Engineer: What surface does this minibinder cover on its target, the AP2 domain-containing protein from the Bacillus cereus group?

Analyst: Its two helices lie across a target helix and the neighboring strands and loops, a largely nonpolar patch with charged side chains around it. All structures and outcomes here are computed, and none rests on a binding measurement.

Engineer: The target sequence is: MNASKIKTEVTSKYKGVYFNKRNGKFSAYIQKNRRRLFLGNYEKEEDAAYYYNEREKELHGEFAVLNVLPEDYEPTVPFAPNMIIEQYSKYRGVTYSKRDKRYIAAIHNKGKRFHIGSFMTDRIAAEMYNVAAIEIHKENAILNVFYD

The starting binder, our first incumbent, is: MTEEELFERFLRENEEQYRGIMRAFQGIFEERAREDPEGAAERRRRTTALLNEIFRRYMAMAFAAFEEGLRERRRRRQ

The predicted pose of the binder on its target:
């Protein structure tokens, strides 16, 4: 970690929000998987905190720990996210749902798509797909292969 | 929400997921039994045992993730 830029930012009373003395704006950041994700610069401290809360809920769901804002607070500017990291599945029958942040297992049979389930990992979705493929395609099933 | 309420929700949601998986496989089993009626009951038992094994491993992962989520929540509330 390089700490050189930390000296130009002053902590806000809100988690993930920092005042930048050089531009006079409030920056919002959130940590995910050892990465510090930038959520934008905002004129109002509360806007930065609001968008931190939104991303916190998106990343941590029911375990989110939110900044306390005035009741029914409305941000004064729209959210402008810089980057969202997406995961793509490498397994047959498995796709990723951005809305649900889960991996969907499905299999086709006789021209129809069969939904199997929605899982936290692509590995489990792929395993469930294999079970369905064996039942449906029998000895002709083309299965996902796992190393380890 | 309290930690107890979070845990009860976790259990309920995972039970619902298990039932959803079993409903999906019910249709698959019925179709397979029509195509290959011989040995259908034994095939269904074996496949169900495999599904249960996979779901057990999934539950272990889900519970570990849930516990880590609680630990992170406690830290962030400080």
């Amino acid at each position: 970690m390089n700490a050189s830029k930390i000296k130009t930012e002053v902590t806000s009373k809100y988690k993930g929000v920092y005042f930048n003395k050089r531009n006079g704006k409030f920056s919002a950041y959130i940590q995910k998987n050892r990465r510090r994700l930038f959520l934008g610069n905002y004129e109002k401290e509360e806007d930065a905190a609001y968008y931190y809360n939104e991303r916190e809920k998106e990343l941590h769901g029911e375990f989110a720990v939110l900044n306390v804002l005035p009741e029914d607070y409305e941000p004064t500017v729209p959210f402008a996210p810089n980057m969202i990291i997406e995961q793509y599945s490498k397994y047959r029958g498995v796709t990723y749902s951005k809305r649900d942040k889960r991996y969907i297992a499905a299999i086709h049979n006789k021209g129809k798509r069969f939904h199997i389930g929605s899982f936290m990992t692509d590995r489990i979705a792929a395993e469930m797909y294999n079970v369905a493929a064996i039942e449906i395609h029998k000895e002709n099933a083309i299965l996902n292969v796992f190393y380890d | 929400m309290t930690e107890e309420e979070l845990f009860e929700r976790f259990l309920r949601e995972n039970e619902e997921q298990y039932r959803g998986i079993m409903r999906a496989f019910q249709g698959i089993f019925e179709e397979r039994a029509r195509e290959d009626p011989e040995g259908a009951a034994e095939r269904r038992r074996r496949t169900t045992a495999l599904l249960n094994e996979i779901f057990r491993r999934y539950m272990a992962m889900a519970f570990a993730a849930f516990e880590e989520g609680l630990r992170e929540r406690r830290r962030r509330r400080q």

Does mutating the binder's Arg32 to His and Ile54 to Val give the target a stronger predicted partner?

Analyst: No, a far weaker one in the model. Arg32, on the first helix, forms a salt bridge with target Glu135; histidine keeps a backbone hydrogen bond there but loses the bridge. On the second helix, Ile54 rests against target Ile124, Glu127 and Met128, and the shorter valine no longer reaches Ile124. Either loss could matter.

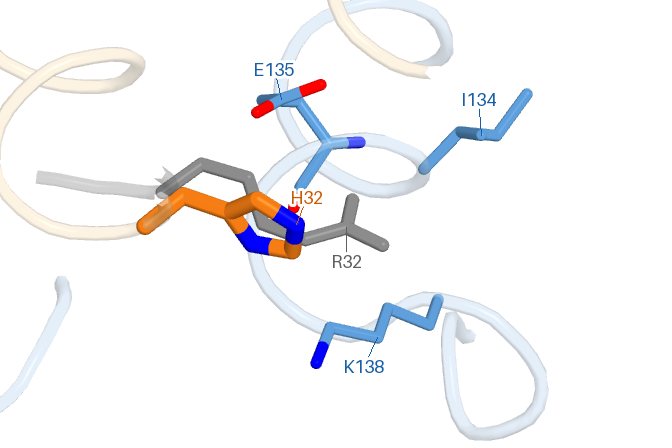
Arg32 to His near target Ile134, Glu135 and Lys138, with the old side chain gray, the new one orange and target residues blue. Here and below, any dashes link polar atoms that lie close in one sampled model; the text follows the consensus of the predictions, so the two can differ.

Engineer: After Arg9 to Lys and Arg32 to Pro, is the binder predicted to bind more or less avidly?

Analyst: Far less avidly, it seems. Position 9, on the first helix, has no lasting target contact either way. Proline only grazes target Glu135 and Lys138, and the binder's Glu35 and Asp36 lose their salt bridges to Lys138. Proline may also distort the helix, though its effect isn't isolated here.

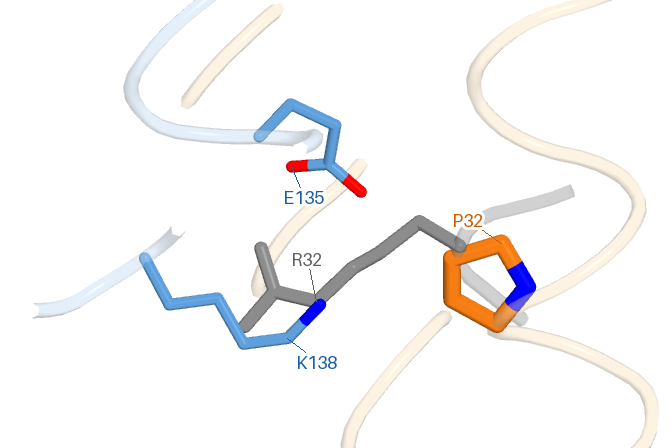
Arg32 to Pro beside target Glu135 and Lys138, with the old binder overlaid on the new pose.

Engineer: Would the variant with only Arg32 to Met bind more weakly than the incumbent, or more strongly?

Analyst: More weakly, the prediction says. Methionine lies against target Glu135 and Ile136 but gives up arginine's salt bridge and backbone hydrogen bond to Glu135. I infer that nonpolar contact is a poor substitute for that charge pairing.

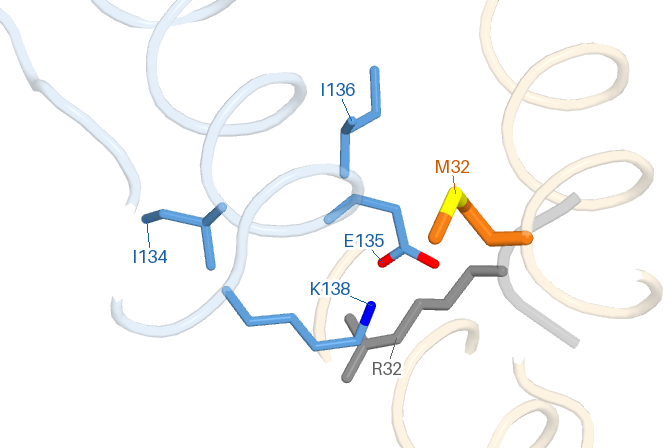
Arg32 to Met with target Ile134, Glu135, Ile136 and Lys138.

Engineer: Does Arg77 to Tyr make the modelled association less stable?

Analyst: No, predicted stability is about the same. Position 77 is at the far end of the second helix, where neither side chain holds a contact with the target.

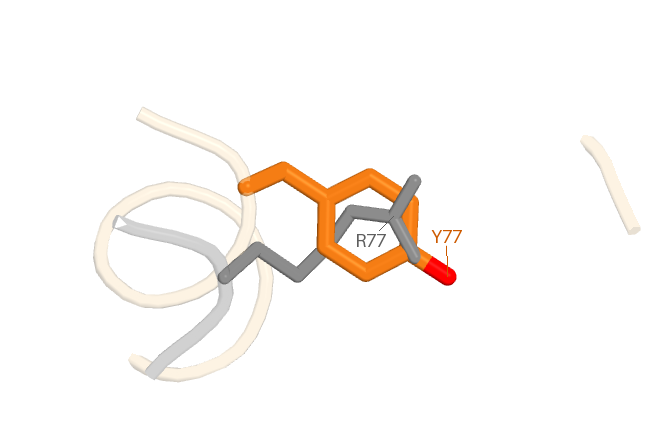
Arg77 to Tyr, with no target residue near enough to draw.

Engineer: Do Phe29 to Leu and Glu31 to Gln, both on the first helix, give the target a stronger partner than the incumbent?

Analyst: No, an equivalent one by prediction. Leucine leans on target Glu135 as phenylalanine does, while neutral glutamine loses the salt bridge to target Lys110. The binder's Arg43 and Arg46 gain bridges to Glu135, which may compensate.

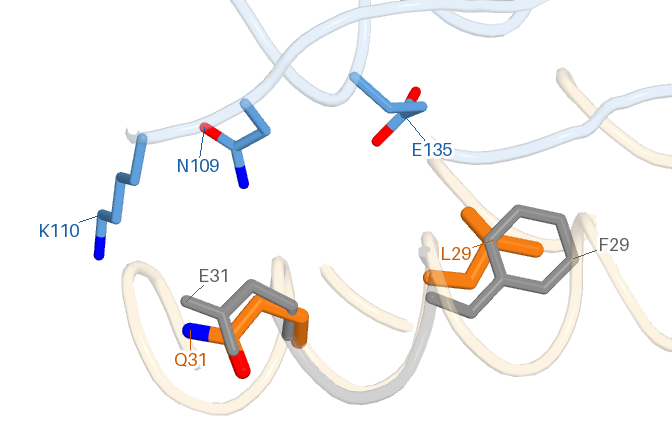
Phe29 to Leu and Glu31 to Gln with target Asn109, Lys110 and Glu135.

Engineer: After Tyr58 to His, on the second helix, is binding more or less avid?

Analyst: Apparently neither; predicted binding is about the same. The smaller ring still covers target Phe119, Met120 and Ile124, while the hydrogen bond to target Arg102 disappears. That suggests the bond is dispensable when a ring stays in place.

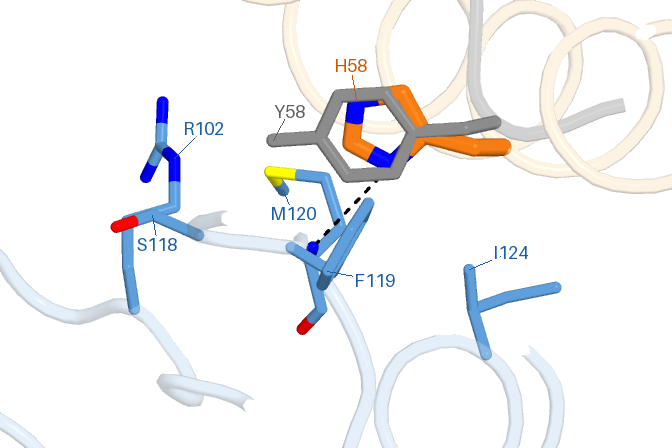
Tyr58 to His among target Arg102, Ser118, Phe119, Met120 and Ile124.

Engineer: Would the Glu35 to Gln variant be a weaker or a stronger binder?

Analyst: Probably neither; the two are modelled as roughly equal. Glu35, at the end of the first helix, forms salt bridges with target Lys110 and Lys138. Glutamine offers a hydrogen bond to Lys138 instead, which appears sufficient at this edge.

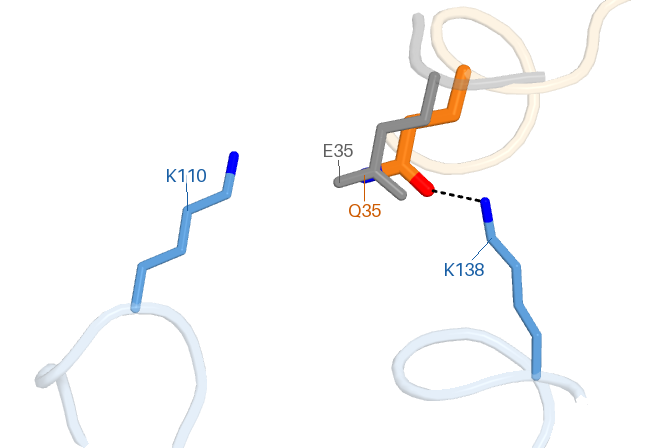
Glu35 to Gln with target Lys110 and Lys138.

Engineer: Does Ile54 to Phe make the association less stable?

Analyst: Yes, it is predicted to become much less stable. The ring keeps target Glu127 and Met128 and reaches Val131, but leaves Ile124. Farther away, the binder's Arg32 loses its bridge to target Glu135. Since the smaller valine also misses Ile124, the site seems to need a particular shape.

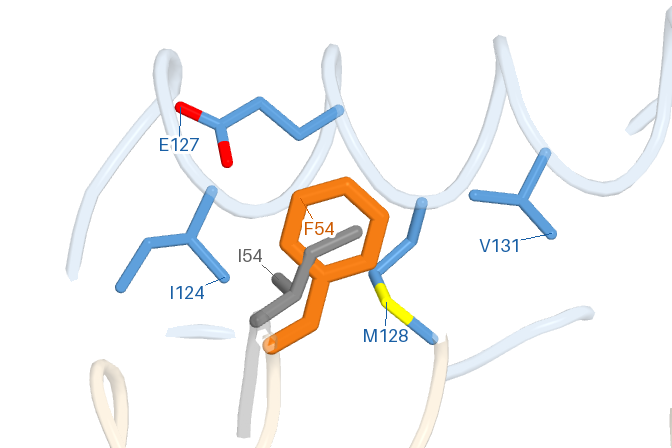
Ile54 to Phe against target Ile124, Glu127, Met128 and Val131.

Engineer: Does Arg76 to His give the target a stronger partner?

Analyst: No, the computed binding is about equal. Like its neighbor Arg77, this residue is in the tail of the second helix, and neither arginine nor histidine engages the target.

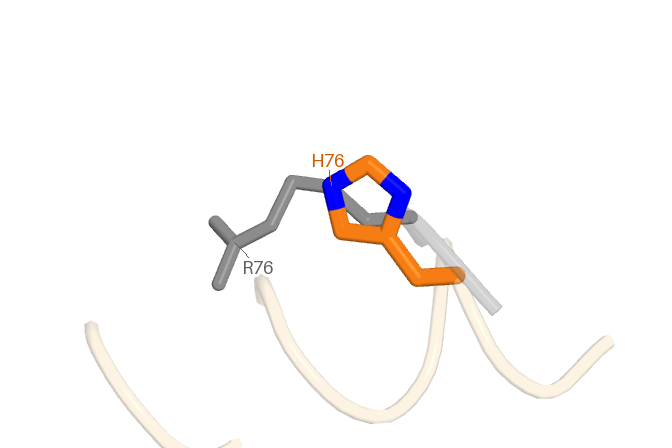
Arg76 to His, with no target residue within drawing range.

Engineer: With Arg9 to Lys and Arg43 to Tyr, does the binder hold on more or less avidly?

Analyst: Much less avidly, according to the model. Position 9 still has no stable contact, and position 43, on the second helix, only brushes target Glu135 before and after. The binder's Phe29 loses contact with Glu135, and Asp36 loses its bridge to target Lys138. Contacts at the mutated positions don't explain so large a drop.

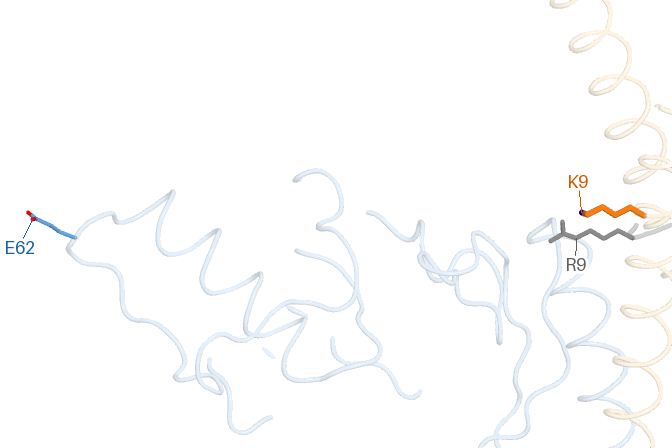
Arg9 to Lys with the target's Glu62.

Engineer: Would a variant with Arg43 to Trp and Leu70 to Phe bind more weakly or more strongly?

Analyst: Far more weakly, the model expects. Tryptophan only skims target Ile134 and Glu135, and position 70, late in the second helix, has no persistent contact with either side chain. Again the contacts leave the result unexplained. Removing a positive charge near Glu135 might contribute, but neither Arg43 mutation comes alone.

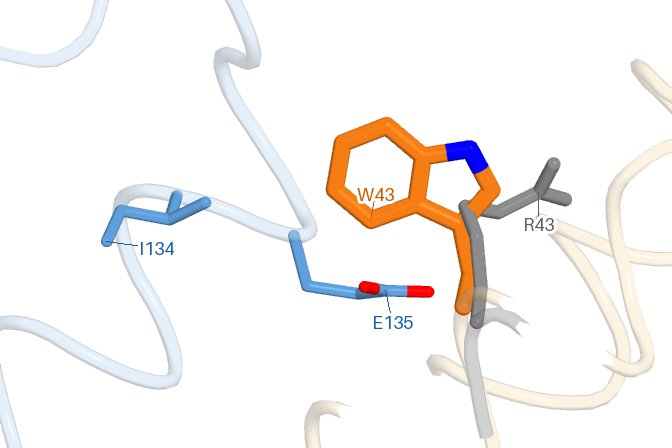
Arg43 to Trp beside target Ile134 and Glu135.

Engineer: Does Phe55 to Trp, on the second helix, make the association less stable?

Analyst: No, it is predicted to become more stable, and this variant is the new incumbent. Phenylalanine just brushes target Met128; tryptophan brushes Phe119 as well, and the binder's Gln17 gains a hydrogen bond to target Arg102. The larger ring may settle the helices more favorably, though such light contact explains little.

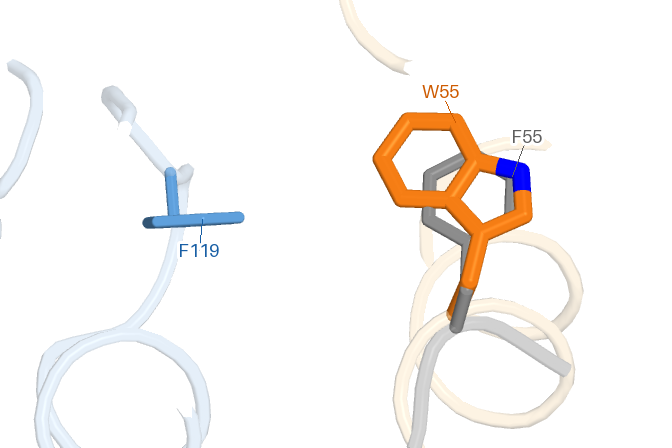
Phe55 to Trp near target Phe119.

Engineer: With Trp55 in place, do Glu31 to Ala and Ile54 to Ser give the target a stronger partner?

Analyst: No, a much weaker one is predicted. Alanine drops the salt bridge to target Lys110. Serine hydrogen-bonds to target Glu127 and still meets Met128, but loses Ile124, while the binder's Ile21 comes away from Met128. A small polar group probably underfills this nonpolar site, though the alanine may share the cost.

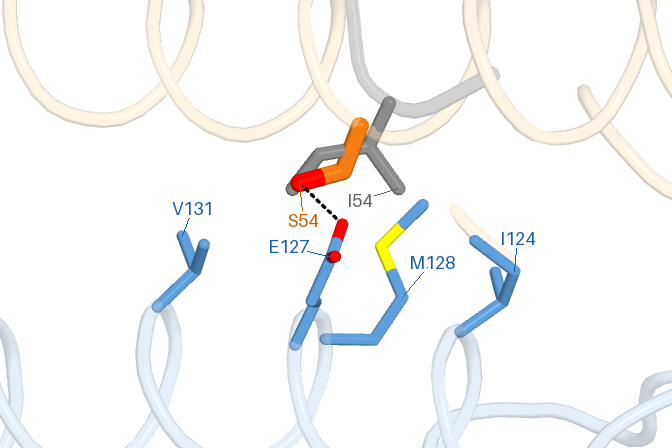
Ile54 to Ser with target Ile124, Glu127, Met128 and Val131.

Engineer: After Gln17 to Leu and Ile54 to Gln, is binding more or less avid?

Analyst: Far less avid, going by the prediction. On the first helix, Gln17 hydrogen-bonds to target Arg102 and the Ser118 backbone; leucine instead lies on target Gly117 and Phe119. Glutamine at 54 retains only target Met128, and salt bridges from the binder's Glu31, Arg32 and Glu35 are lost. Earlier variants cast suspicion on position 54, but this pair can't apportion the loss.

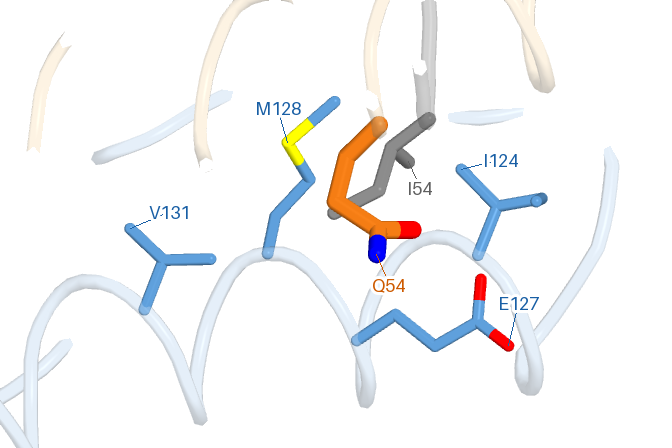
Ile54 to Gln with target Ile124, Glu127, Met128 and Val131.

Engineer: Would Ile28 to Leu with Arg32 to Lys bind more weakly than the incumbent, or more strongly?

Analyst: More weakly, as modelled. At position 28 on the first helix, leucine keeps target Ile136 but trades Glu135 for Phe114 and Ala132. Lysine hydrogen-bonds to the Ile136 backbone and, despite its charge, makes no salt bridge with Glu135. Arginine's reach and geometry may matter, although the leucine could also contribute.

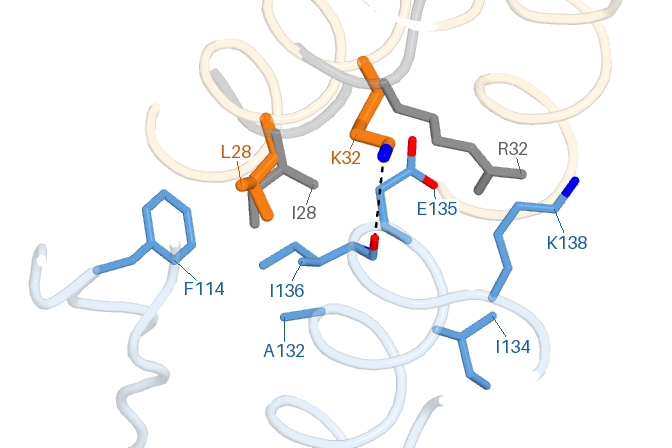
Ile28 to Leu and Arg32 to Lys with target Phe114, Ala132, Glu135, Ile136 and Lys138.

Engineer: Do Gln17 to Leu and Ala24 to Leu make the association less stable?

Analyst: No, the modelled association becomes more stable, so both join Trp55 in the incumbent. Leu17 again exchanges hydrogen bonds for contact with target Gly117 and Phe119. Farther along the first helix, Ala24 hardly reaches target His115 and Ile116, whereas leucine sits against Phe114 and Ile116. Covering this nonpolar strand surface plausibly helps, but the credit belongs to the pair.

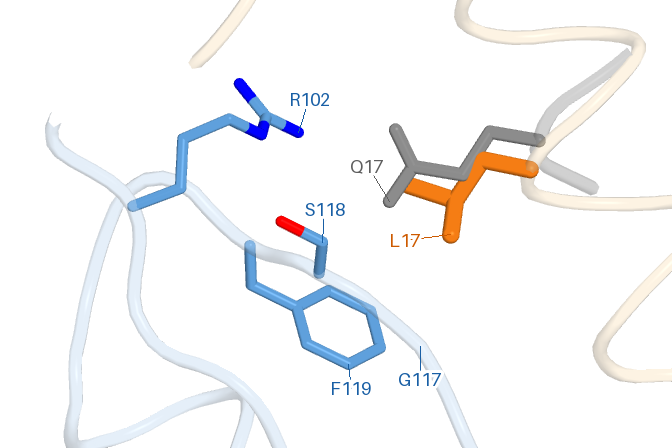
Gln17 to Leu with target Arg102, Gly117, Ser118 and Phe119.

Engineer: On that background, does Ile54 to Tyr give the target a stronger partner?

Analyst: No, a far weaker one in the prediction. Like phenylalanine, tyrosine gains target Val131 and abandons Ile124, and the binder's Ile21 loses target Met128. Small, polar and aromatic replacements all miss Ile124, which suggests that isoleucine's branched shape fits especially well.

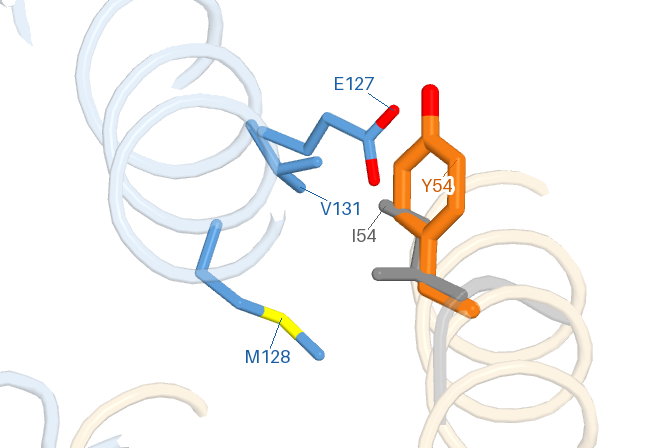
Ile54 to Tyr with target Glu127, Met128 and Val131.

Engineer: After Arg57 to Met and Ala62 to Glu, both on the second helix, is binding more or less avid?

Analyst: Much less avid, the model indicates. Methionine touches target Ile124 but forfeits arginine's salt bridge to Glu127. Where alanine only grazes target Met120, glutamate presses against it and bridges to Arg102. The binder's Ile21 also loses target Met128. The new bridge evidently doesn't compensate, and either mutation could be responsible.

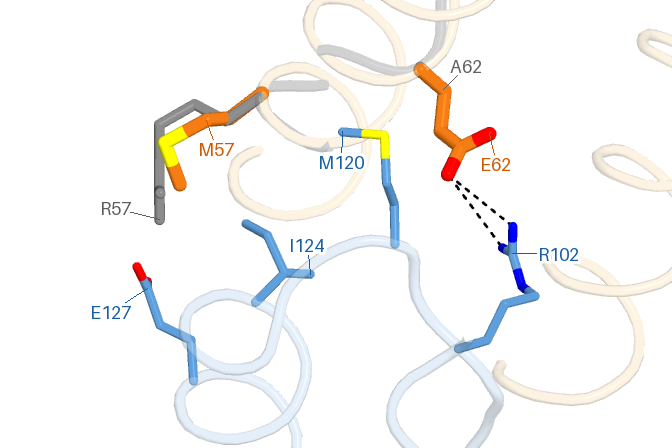
Arg57 to Met and Ala62 to Glu with target Arg102, Met120, Ile124 and Glu127.

Engineer: Would the Ile28 to Met variant bind more weakly or more strongly?

Analyst: Probably neither; the prediction is roughly level. Methionine keeps target Glu135 and Ile136 and adds Ala132, while the binder's Asp36 loses its bridge to target Lys138. A flexible nonpolar chain seems acceptable here, and the incumbent stays.

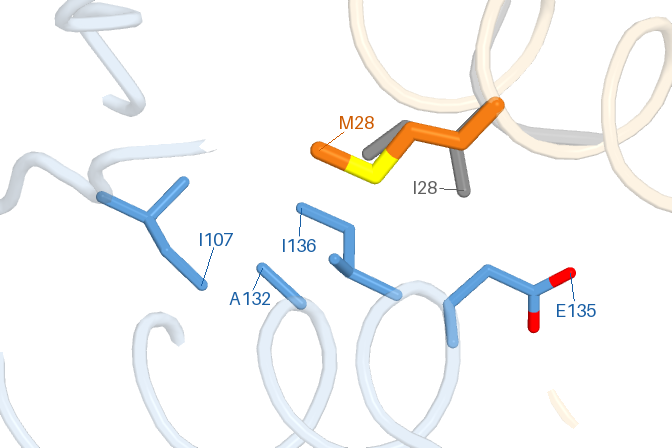
Ile28 to Met with target Ile107, Ala132, Glu135 and Ile136.

Engineer: Which design is best overall?

Analyst: The one carrying Phe55 to Trp, Gln17 to Leu and Ala24 to Leu. It is predicted to bind far better than the start, with a confidently modelled interface. Its sequence is: MTEEELFERFLRENEELYRGIMRLFQGIFEERAREDPEGAAERRRRTTALLNEIWRRYMAMAFAAFEEGLRERRRRRQ

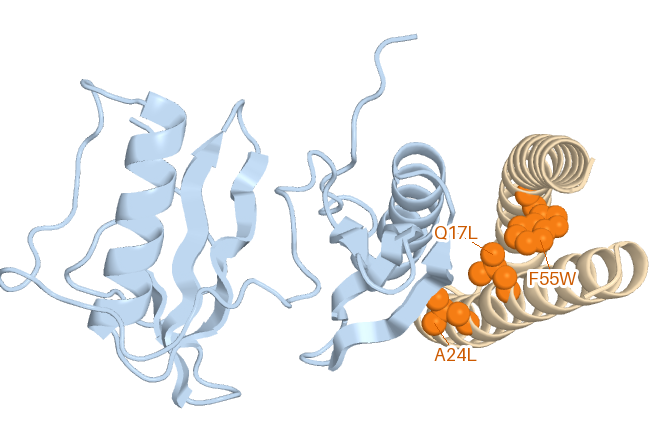
The whole final complex, with the target pale blue, the binder pale orange and side chains that differ from the start as orange spheres.

Engineer: So what does this target want from a binder?

Analyst: The predictions favor a broad, closely fitted nonpolar face. The binder's Ile54 sits against target Ile124 and Met128, with Ile21, Phe25, Leu50 and Leu51 covering the surrounding patch from target Phe119 to Ala132, although those positions are never varied. Leu17 and Leu24 together extend the face over target Phe114, Ile116 and Phe119, and tryptophan is preferred to phenylalanine at 55. Position 28 takes isoleucine or methionine, and position 58 tyrosine or histidine.

Around that face, the predictions favor Arg32 paired with target Glu135 and, less certainly, Arg57 paired with target Glu127. The charge at binder position 35 looks optional, and the mutations at 76 and 77 make little difference. They argue against aromatic rings at 54, probably against smaller or polar side chains there too, and against replacing Arg32. Aromatic residues at 43 and lysine at 9 also call for caution, though each appears only alongside another mutation.